Side-chain chemistry of a minibinder against a DUF6362 protein

The target is a DUF6362 domain-containing protein from Alphaproteobacteria, and the sequence used may be only one domain of it. Its site combines several helices with a long loop and presents aromatic, aliphatic and charged side chains. The binder is a 94-residue minibinder built around three helices.

Target sequence: MPKRKWDAPAVAKRMEEAANTMKRLPEDGVRPRGHSSSWPPFLREYWESYGMQDVKVRLGPPTPDAIDRMDEALSWLHTLEPDQAKLVWLRAEKVPWKFIMAQLGVCRETARQRYLIAMATLSAKLNQQKNA

Starting binder sequence: SDEDDDEEKKKFLRLLPRYYERFIRRLEVFKHMFEGDPEISEKLKEFIEDNKEEFEELYNKFEKEAENNSKEFPKKNRPRLDFLKRRYRDEDDD

This is the structural model for those sequences.
């Protein structure tokens, strides 16, 4: 049995950290000829349809280490099935369960159980990488 | 001055593709998440492809300007842009 380095709470904390870091990214570190390379507006509109408000962050831009940790955590989502990856990210963004239930067409307990399964799956895969 | 302009062009050509590559990789994670939602997934695919084309056009213009002044920016020292030339569907085999 491999040593458990990644448990579900630790993974959840890193995913939440990544979501917060992404909100702090400079929108215009690179802007060719007045064209913005900003995040797609239809993704922001998607999150807003869940009742998420635009939140202005006064903490300033993230450190390079925070950005590296964010990109590492985001890369983990490729190890999950798409709907599991989406659910993990929705919870990292703190989308309330009531909106997740509506999107999935299931009750709160089913949505919560799917999240717990996704987190357990991700944690197990991360611990397998350490053994490989 | 000309020295300051050349230094800024070299810095721009080195750093810009790396920032842009990370931006594209983040979008690809979101495309993965939305694979079960065809409308959003298709919008993401198109957004990524359009964005790469626009960036590639800009970078090619800067590269041509650097090539005309090639003493300071030889081809072997230029950053790799393979990620820009790879079409989204080629990477996913869609």
């Amino acid at each position: 049995m491999p040593k458990r380095k990644w448990d579900a709470p630790a993974v959840a904390k890193r995913m939440e950290e990544a979501a917060n870091t992404m909100k702090r990214l400079p929108e215009d570190g690179v802007r060719p000829r007045g064209h913005s390379s900003s995040w797609p507006p239809f993704l922001r509109e998607y999150w807003e349809s869940y009742g998420m408000q635009d939140v202005k962050v006064r903490l300033g831009p993230p450190t390079p280490d925070a950005i590296d940790r964010m990109d590492e955590a985001l890369s983990w989502l490729h190890t999950l099935e798409p709907d599991q990856a989406k659910l993990v990210w929705l919870r990292a963004e703190k989308v309330p369960w009531k909106f997740i239930m509506a999107q999935l067409g299931v009750c709160r307990e089913t949505a919560r159980q799917r999240y717990l399964i996704a987190m357990a799956t991700l944690s197990a895969k991360l611990n397998q990488q350490k053994n490989a | 001055s000309d020295e300051d302009d050349d230094e800024e062009k070299k810095k721009f050509l080195r750093l810009l593709p790396r920032y842009y590559e990370r931006f594209i990789r983040r979008l690809e994670v979101f495309k993965h998440m939305f694979e079960g939602d065809p409308e959003i997934s298709e919008k993401l695919k198109e957004f990524i492809e359009d964005n790469k084309e626009e960036f590639e056009e800009l970078y090619n213009k800067f590269e041509k300007e650097a090539e005309n002044n090639s003493k300071e920016f030889p081809k072997k020292n230029r950053p790799r842009l393979d990620f820009l030339k790879r079409r989204y569907r080629d990477e996913d085999d869609d």

All structures are models, and every effect on binding is computed from them rather than measured. Each step applies a set of edits to the binder and is compared with the parent, the best design up to that point.

Step 1 is F30L+D37W+K61S. Phe30, on the binder's first helix, lies among target Met22, Trp39, Leu43, Trp47 and Trp89; binder Asp37 grazes target Lys86, and Lys61 has no lasting partner. The variant scores far below the parent. Leu30 gains the target's Pro40 but loses Met22 and Trp89, while the other edits stay peripheral, suggesting that leucine is too small for this aromatic pocket.

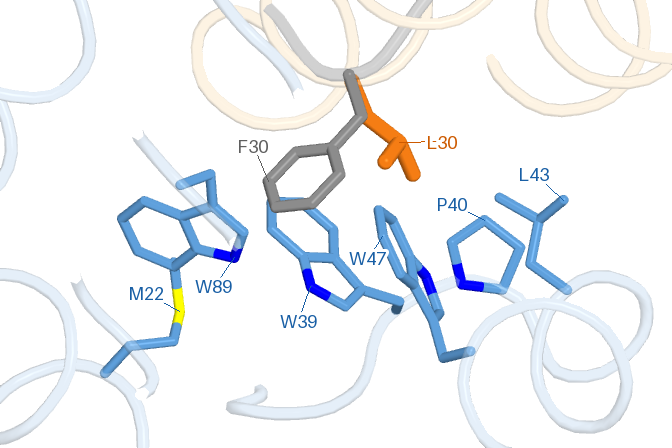
F30L beside target Met22, Trp39, Leu43 and Trp89, with the old side chain gray, the new one orange and target residues blue. Here and below, any dashes link polar atoms that lie close in one sampled model; the discussion ignores those that don't recur across predictions.

Step 2 is H32V+K43V+F47M. Binder His32 hydrogen-bonds to the backbone of target Leu77 and Leu80 and rests against His78 and Pro82. On the binder's second helix, Lys43 and Phe47 meet target Phe42, and Phe47 also meets Pro40. The set ranks much worse, and the model cannot place the binder reliably. Valine's side chain cannot hydrogen-bond and methionine lacks a flat ring, so either loss could contribute.

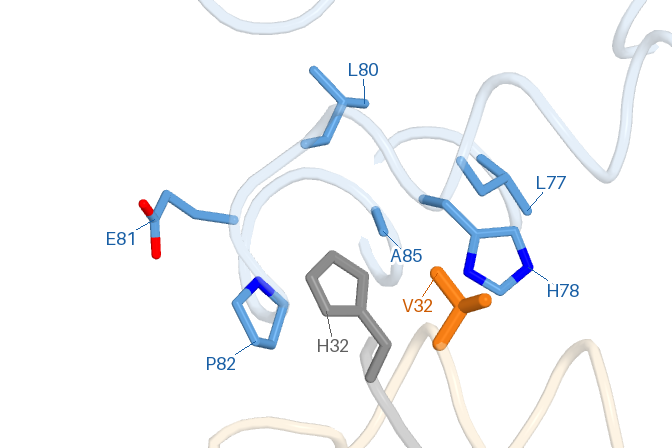
H32V near target Leu77, His78, Leu80 and Pro82.

In step 3, F23I+L27E+M33S alters the first helix, where Phe23 touches target Ser38 and Trp39, Leu27 touches Trp39 and Pro40, and Met33 touches Ala85, Lys86 and Trp89. These edits are predicted to impair binding severely, again leaving no trustworthy binding mode. Shrinking hydrophobic side chains and placing a carboxylate beside tryptophan probably undermine the nonpolar core together.

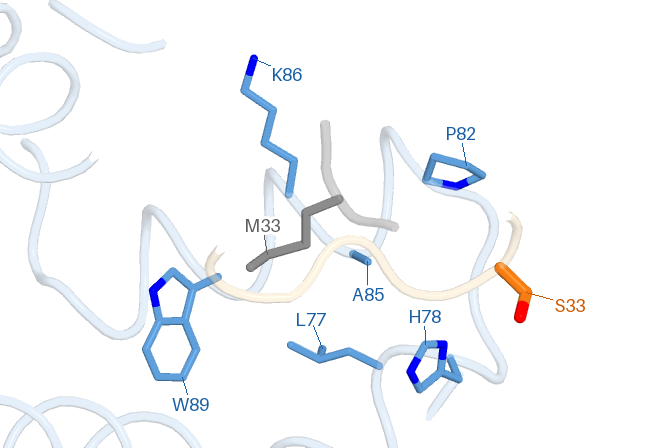
M33S, laid onto the parent's pose, near target Ala85, Lys86 and Trp89.

Step 4 is G36N+N51E+F62Y. Binder Gly36, in the loop after the first helix, and Phe62, on the second, have no consistent partners, while Asn51 brushes target Ser37. The variant scores above the parent and replaces it. Asn36 hydrogen-bonds to target Asp83, Tyr62 reaches Pro32, and Glu51 remains marginal. The added contacts at the rim plausibly explain the gain, although no edit is tested alone.

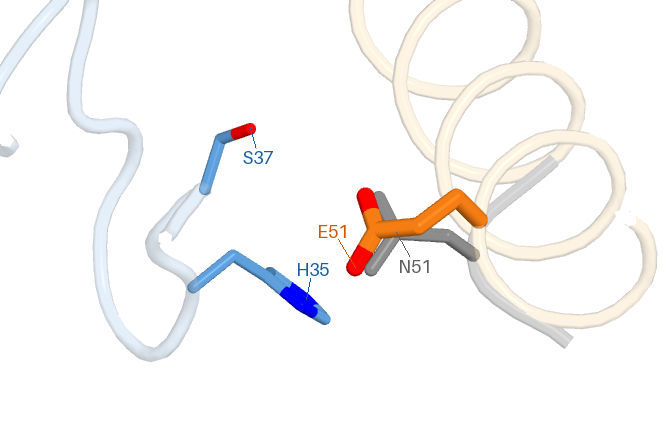
N51E near target His35 and Ser37.

Step 5 is Y19L+N36H+F47Y. In this parent, binder Tyr19 only skims target Val30, Asn36 bonds to Asp83, and Phe47 covers Pro40 and Phe42. The ranking is essentially unchanged, and the parent stays. Leu19 is also marginal, and His36 keeps the bond while adding target Pro82. Tyr47 retains both ring contacts and hydrogen-bonds to the backbone of target Ser38, though binder Phe30 loses target Trp47. The swaps seem tolerable because they preserve the existing chemistry.

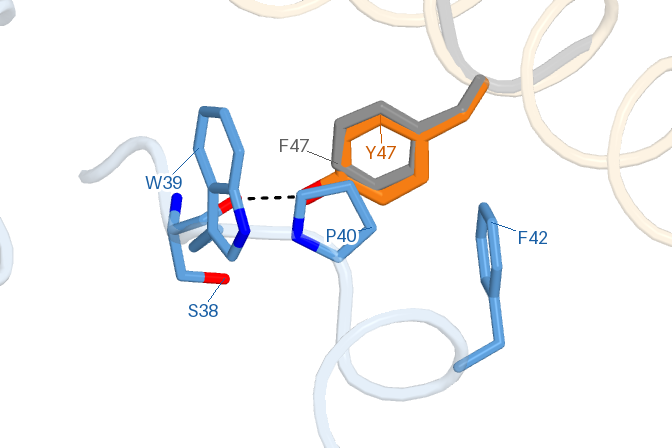
F47Y beside target Ser38, Pro40 and Phe42.

Step 6 is R26Q+V29T+F30L. Binder Arg26 lies along target Met22, Trp39 and Met70 and forms a salt bridge with Asp71; Val29 meets Leu74, Leu77 and His78; Phe30 fills its aromatic pocket. The combination underperforms heavily in silico. Thr29 keeps its neighbors and adds a hydrogen bond to target His78, but Gln26 retains only Met22, and Leu30 only Trp39 and Leu43. Binder Phe23 and Leu27 also lose target Trp39. The missing bridge and thinner packing are the likely costs.

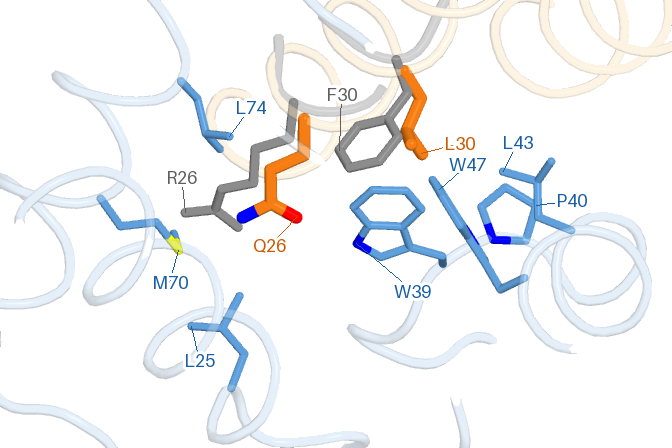
R26Q and F30L among target Trp39, Leu43, Trp47 and Met70.

Step 7, F55Y+K85I+D90K, involves the binder's second helix, third helix and tail, at positions with no persistent target contact. It is computed to be favorable and supplies the next parent. The new side chains make no steady contact either, but binder Arg80 and Phe83 now meet target Val30 and Pro26, respectively, and Tyr62 trades Pro32 for a hydrogen bond to the Val30 backbone. Binder Arg26 and Phe30 lose target Met22 and Trp47. The benefit appears indirect, and the contacts do not reveal its source.

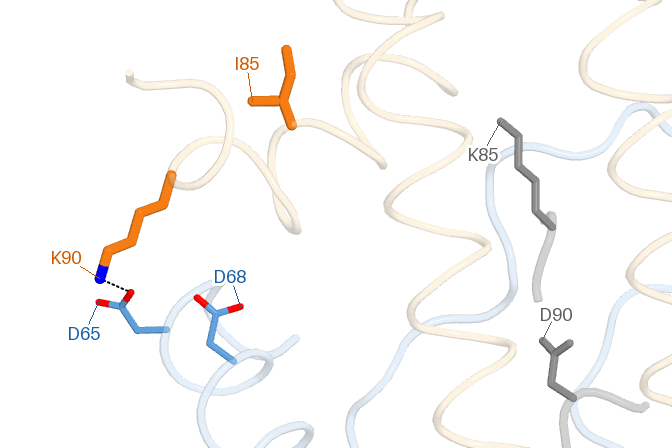
D90K and K85I near target Asp65 and Asp68, with the old binder laid onto the new pose.

Step 8 is M33I+E35A+E51L. Binder Met33 lies against target Ala85, Lys86 and Trp89, Glu35 against Pro82, and Glu51 now forms a salt bridge with Arg31. The variant ranks worse. Ile33 keeps its partners and adds target Leu77, and Ala35 still reaches Pro82, but Leu51 cannot pair with the arginine. Binder Leu16 and Tyr62 lose target Val30, and Arg26 loses Trp39. These losses may outweigh a new bridge between binder Glu57 and target Arg33.

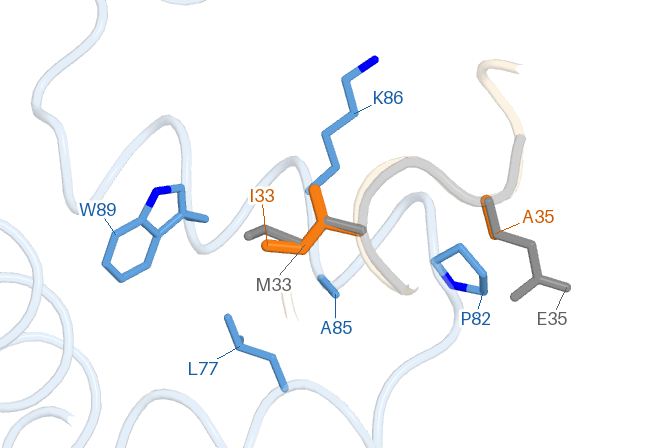
M33I and E35A beside target Leu77, Pro82, Lys86 and Trp89.

Step 9 is Y20R+E28L+L84F. Binder Tyr20 hydrogen-bonds to target Arg31, Glu28 grazes His78, and Leu84 rests on Val30. The edits are predicted to impair binding. Leu28 stays marginal, Arg20 and Phe84 lose their partners, and the binder shifts, pulling its Leu16, Tyr62 and Arg80 away from target Val30. Repulsion between arginines or the bulk of phenylalanine could unseat this loop.

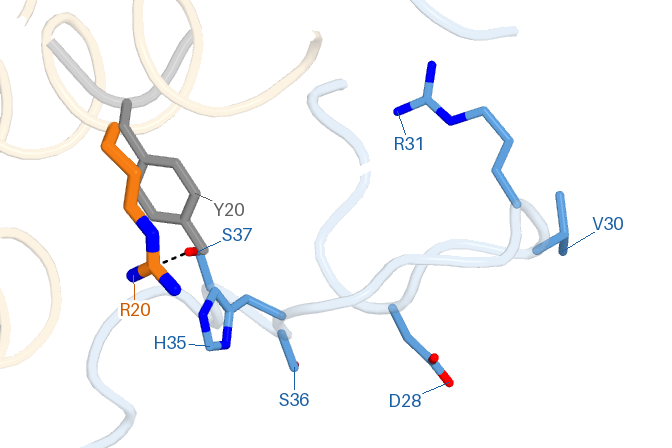
Y20R near target Asp28, Val30 and Arg31.

Step 10 is R22N+E39D+P74V. Binder Arg22 forms salt bridges with target Asp68 and Asp71, whereas Glu39 and Pro74 have no regular partner. This variant outperforms the parent in silico and is carried forward. Asn22 only brushes target Asp71, but binder Arg87 takes over both bridges, possibly helping to anchor the third helix. Asp39 and Val74 remain off the interface, although replacing a proline might also steady that helix.

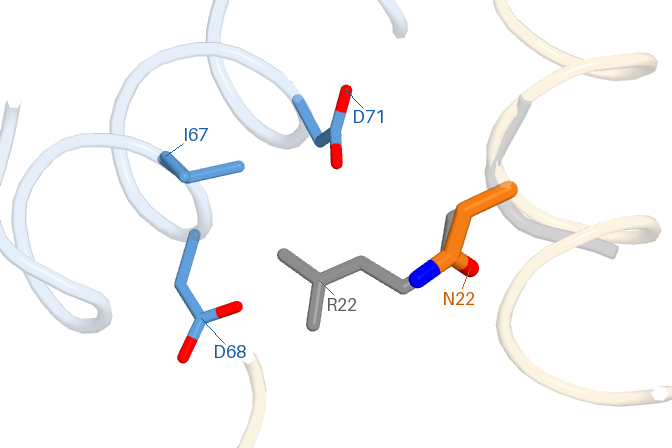
R22N beside target Ile67, Asp68 and Asp71.

Step 11 is R26F+E28S+R89N. Binder Arg26 touches target Trp39 and Met70 and pairs with Asp71, while Glu28 and Arg89 lie at the fringe, near His78 and Pro64. The result scores far below the parent. Ser28 and Asn89 stay peripheral. Phe26 meets target Met22, Trp39 and Leu74 but offers no charge, and binder Arg87 loses both bridges, although Lys90 picks up Asp68. As with glutamine, the outcome suggests that position 26 benefits from a positive tip.

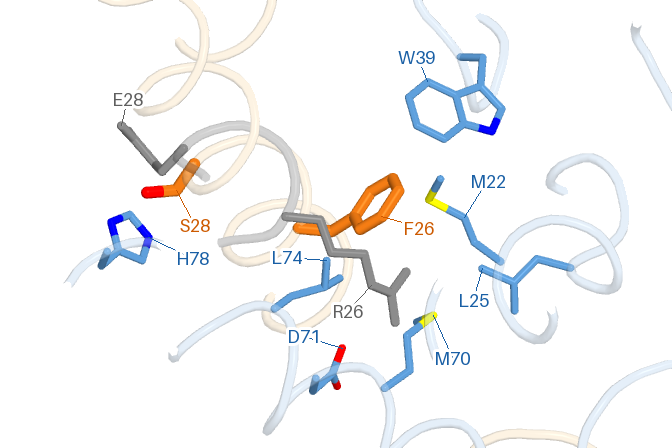
R26F and E28S among target Met22, Trp39, Asp71, Leu74 and His78.

Step 12 is N22F+E28R+L58A. Binder Asn22 and Glu28 make glancing contact with target Asp71 and His78, and Leu58 rests on Pro32. The set is computed to be unfavorable. Arg28 remains marginal, Phe22 presses against the carboxylate-bearing Asp71, and Ala58 scarcely reaches Pro32. Binder Phe23 and Arg26 also lose target Trp39. A nonpolar ring beside an acid and weaker support for the loop are both plausible causes.

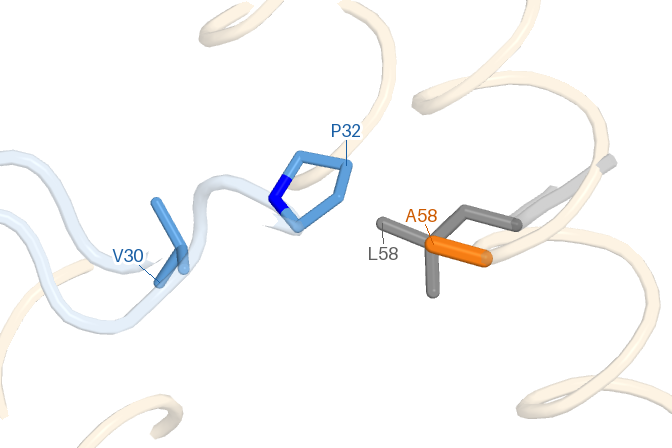
L58A near target Val30 and Pro32.

Step 13 is E28R+I40Y+E91D. Binder Ile40 touches target Tyr46, Glu28 skims His78, and Glu91 skims Thr63 and Asp65. The variant ranks level with the parent, which is retained. Tyr40 spans target Phe42 and Tyr46, Arg28 stays at the edge, and Asp91 sits near the like-charged Asp65. Extra packing and repulsion may cancel, or neither may matter much.

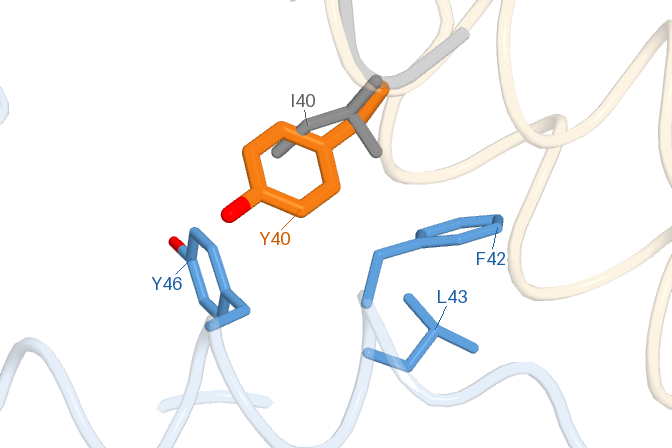
I40Y beside target Phe42, Leu43 and Tyr46.

Step 14 is N36W+I40N+R87F. Binder Asn36 bonds to target Asp83, Ile40 meets Tyr46, and Arg87 lies along Ile67 while pairing with Asp68 and Asp71. A large impairment of binding is predicted. Trp36 reaches target Pro82 and Lys86, Asn40 trades Tyr46 for Phe42, and Phe87 meets Pro26, Pro61 and Ile67. The hydrogen bond and bridges are gone, and binder Phe23 and Arg26 lose target Trp39. New nonpolar contact apparently does not repay these losses.

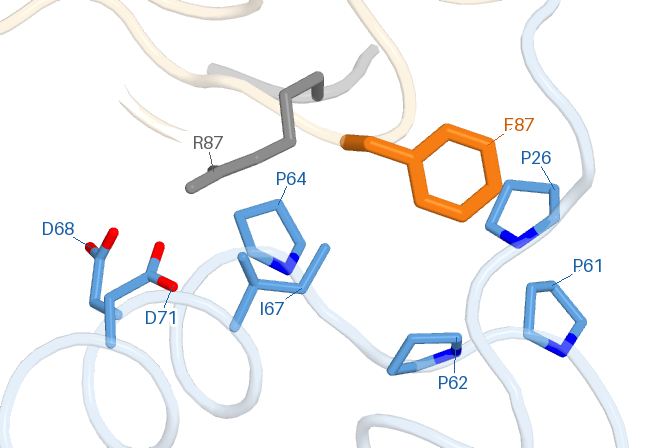
R87F among target Pro26, Pro61, Ile67, Asp68 and Asp71.

Step 15 is F34L+L44Q+F47L. Binder Phe34 touches target Leu43, Tyr46 and Lys86, Leu44 touches Phe42 and Leu43, and Phe47 touches Pro40 and Phe42. The variant ranks far worse. Leu34 keeps only Tyr46, Gln44 and Leu47 keep only Phe42, and the binder moves, breaking its Asn36 bond to target Asp83. Smaller or more polar side chains probably leave this hydrophobic helix poorly covered.

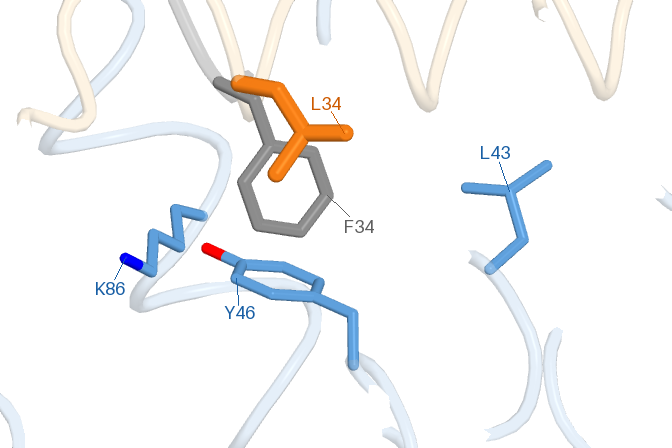
F34L beside target Leu43, Tyr46 and Lys86.

Step 16 is H32N+R80T+F83T. Binder His32 bonds to the backbone of target Leu77 and Leu80, Arg80 rests on Val30, and Phe83 spreads over Pro26, Asp28, Gly29 and Val30. The design underperforms the parent in silico. Asn32 bonds to target His78 instead and loses Pro82. Thr80 keeps Val30 and bonds to the Gly29 backbone, but Thr83 retains only Val30. The new bonds seemingly fail to replace the fit of the two rings.

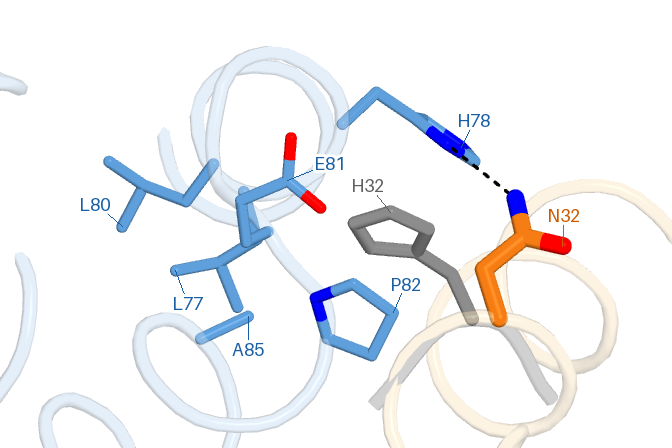
H32N near target Leu77, His78, Leu80 and Pro82.

The best design overall comes from step 10 and also carries the edits of steps 4 and 7. It ranks far better than the start, with a confidently predicted interface.

Final binder sequence: SDEDDDEEKKKFLRLLPRYYENFIRRLEVFKHMFENDPDISEKLKEFIEDEKEEYEELYNKYEKEAENNSKEFVKKNRPRLDFLIRRYRKEDDD

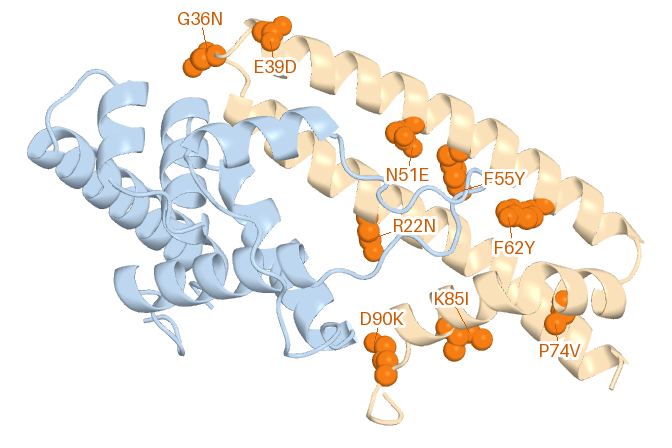
The final complex, with the target pale blue, the binder pale orange and side chains differing from the start as orange spheres.

Because edits came in groups, preferences at single positions remain inferences. The predictions favor a hydrophobic core on the binder's first helix: Phe23 and Leu27 against target Trp39, Phe30 in the pocket bounded by Met22, Leu43 and Trp89, and Met33 and Phe34 alongside. On the second helix they favor nonpolar residues at 40 and 44 and an aromatic ring at 47, covering target Pro40, Phe42, Leu43 and Tyr46. Binder Leu58, Phe83 and Leu84 support the target loop from Pro26 to Pro32.

Around this core, the predictions favor binder His32 against the backbone of target Leu77 and Leu80, asparagine or histidine at 36 facing Asp83, and glutamate at 51 facing Arg31. The target's Asp68 and Asp71 are best matched by arginines at binder positions 26 and 87, with arginine at 22 dispensable when 87 takes over. They disfavor shrinking core rings, introducing polar groups into the hydrophobic patches, and exchanging salt bridges for nonpolar bulk.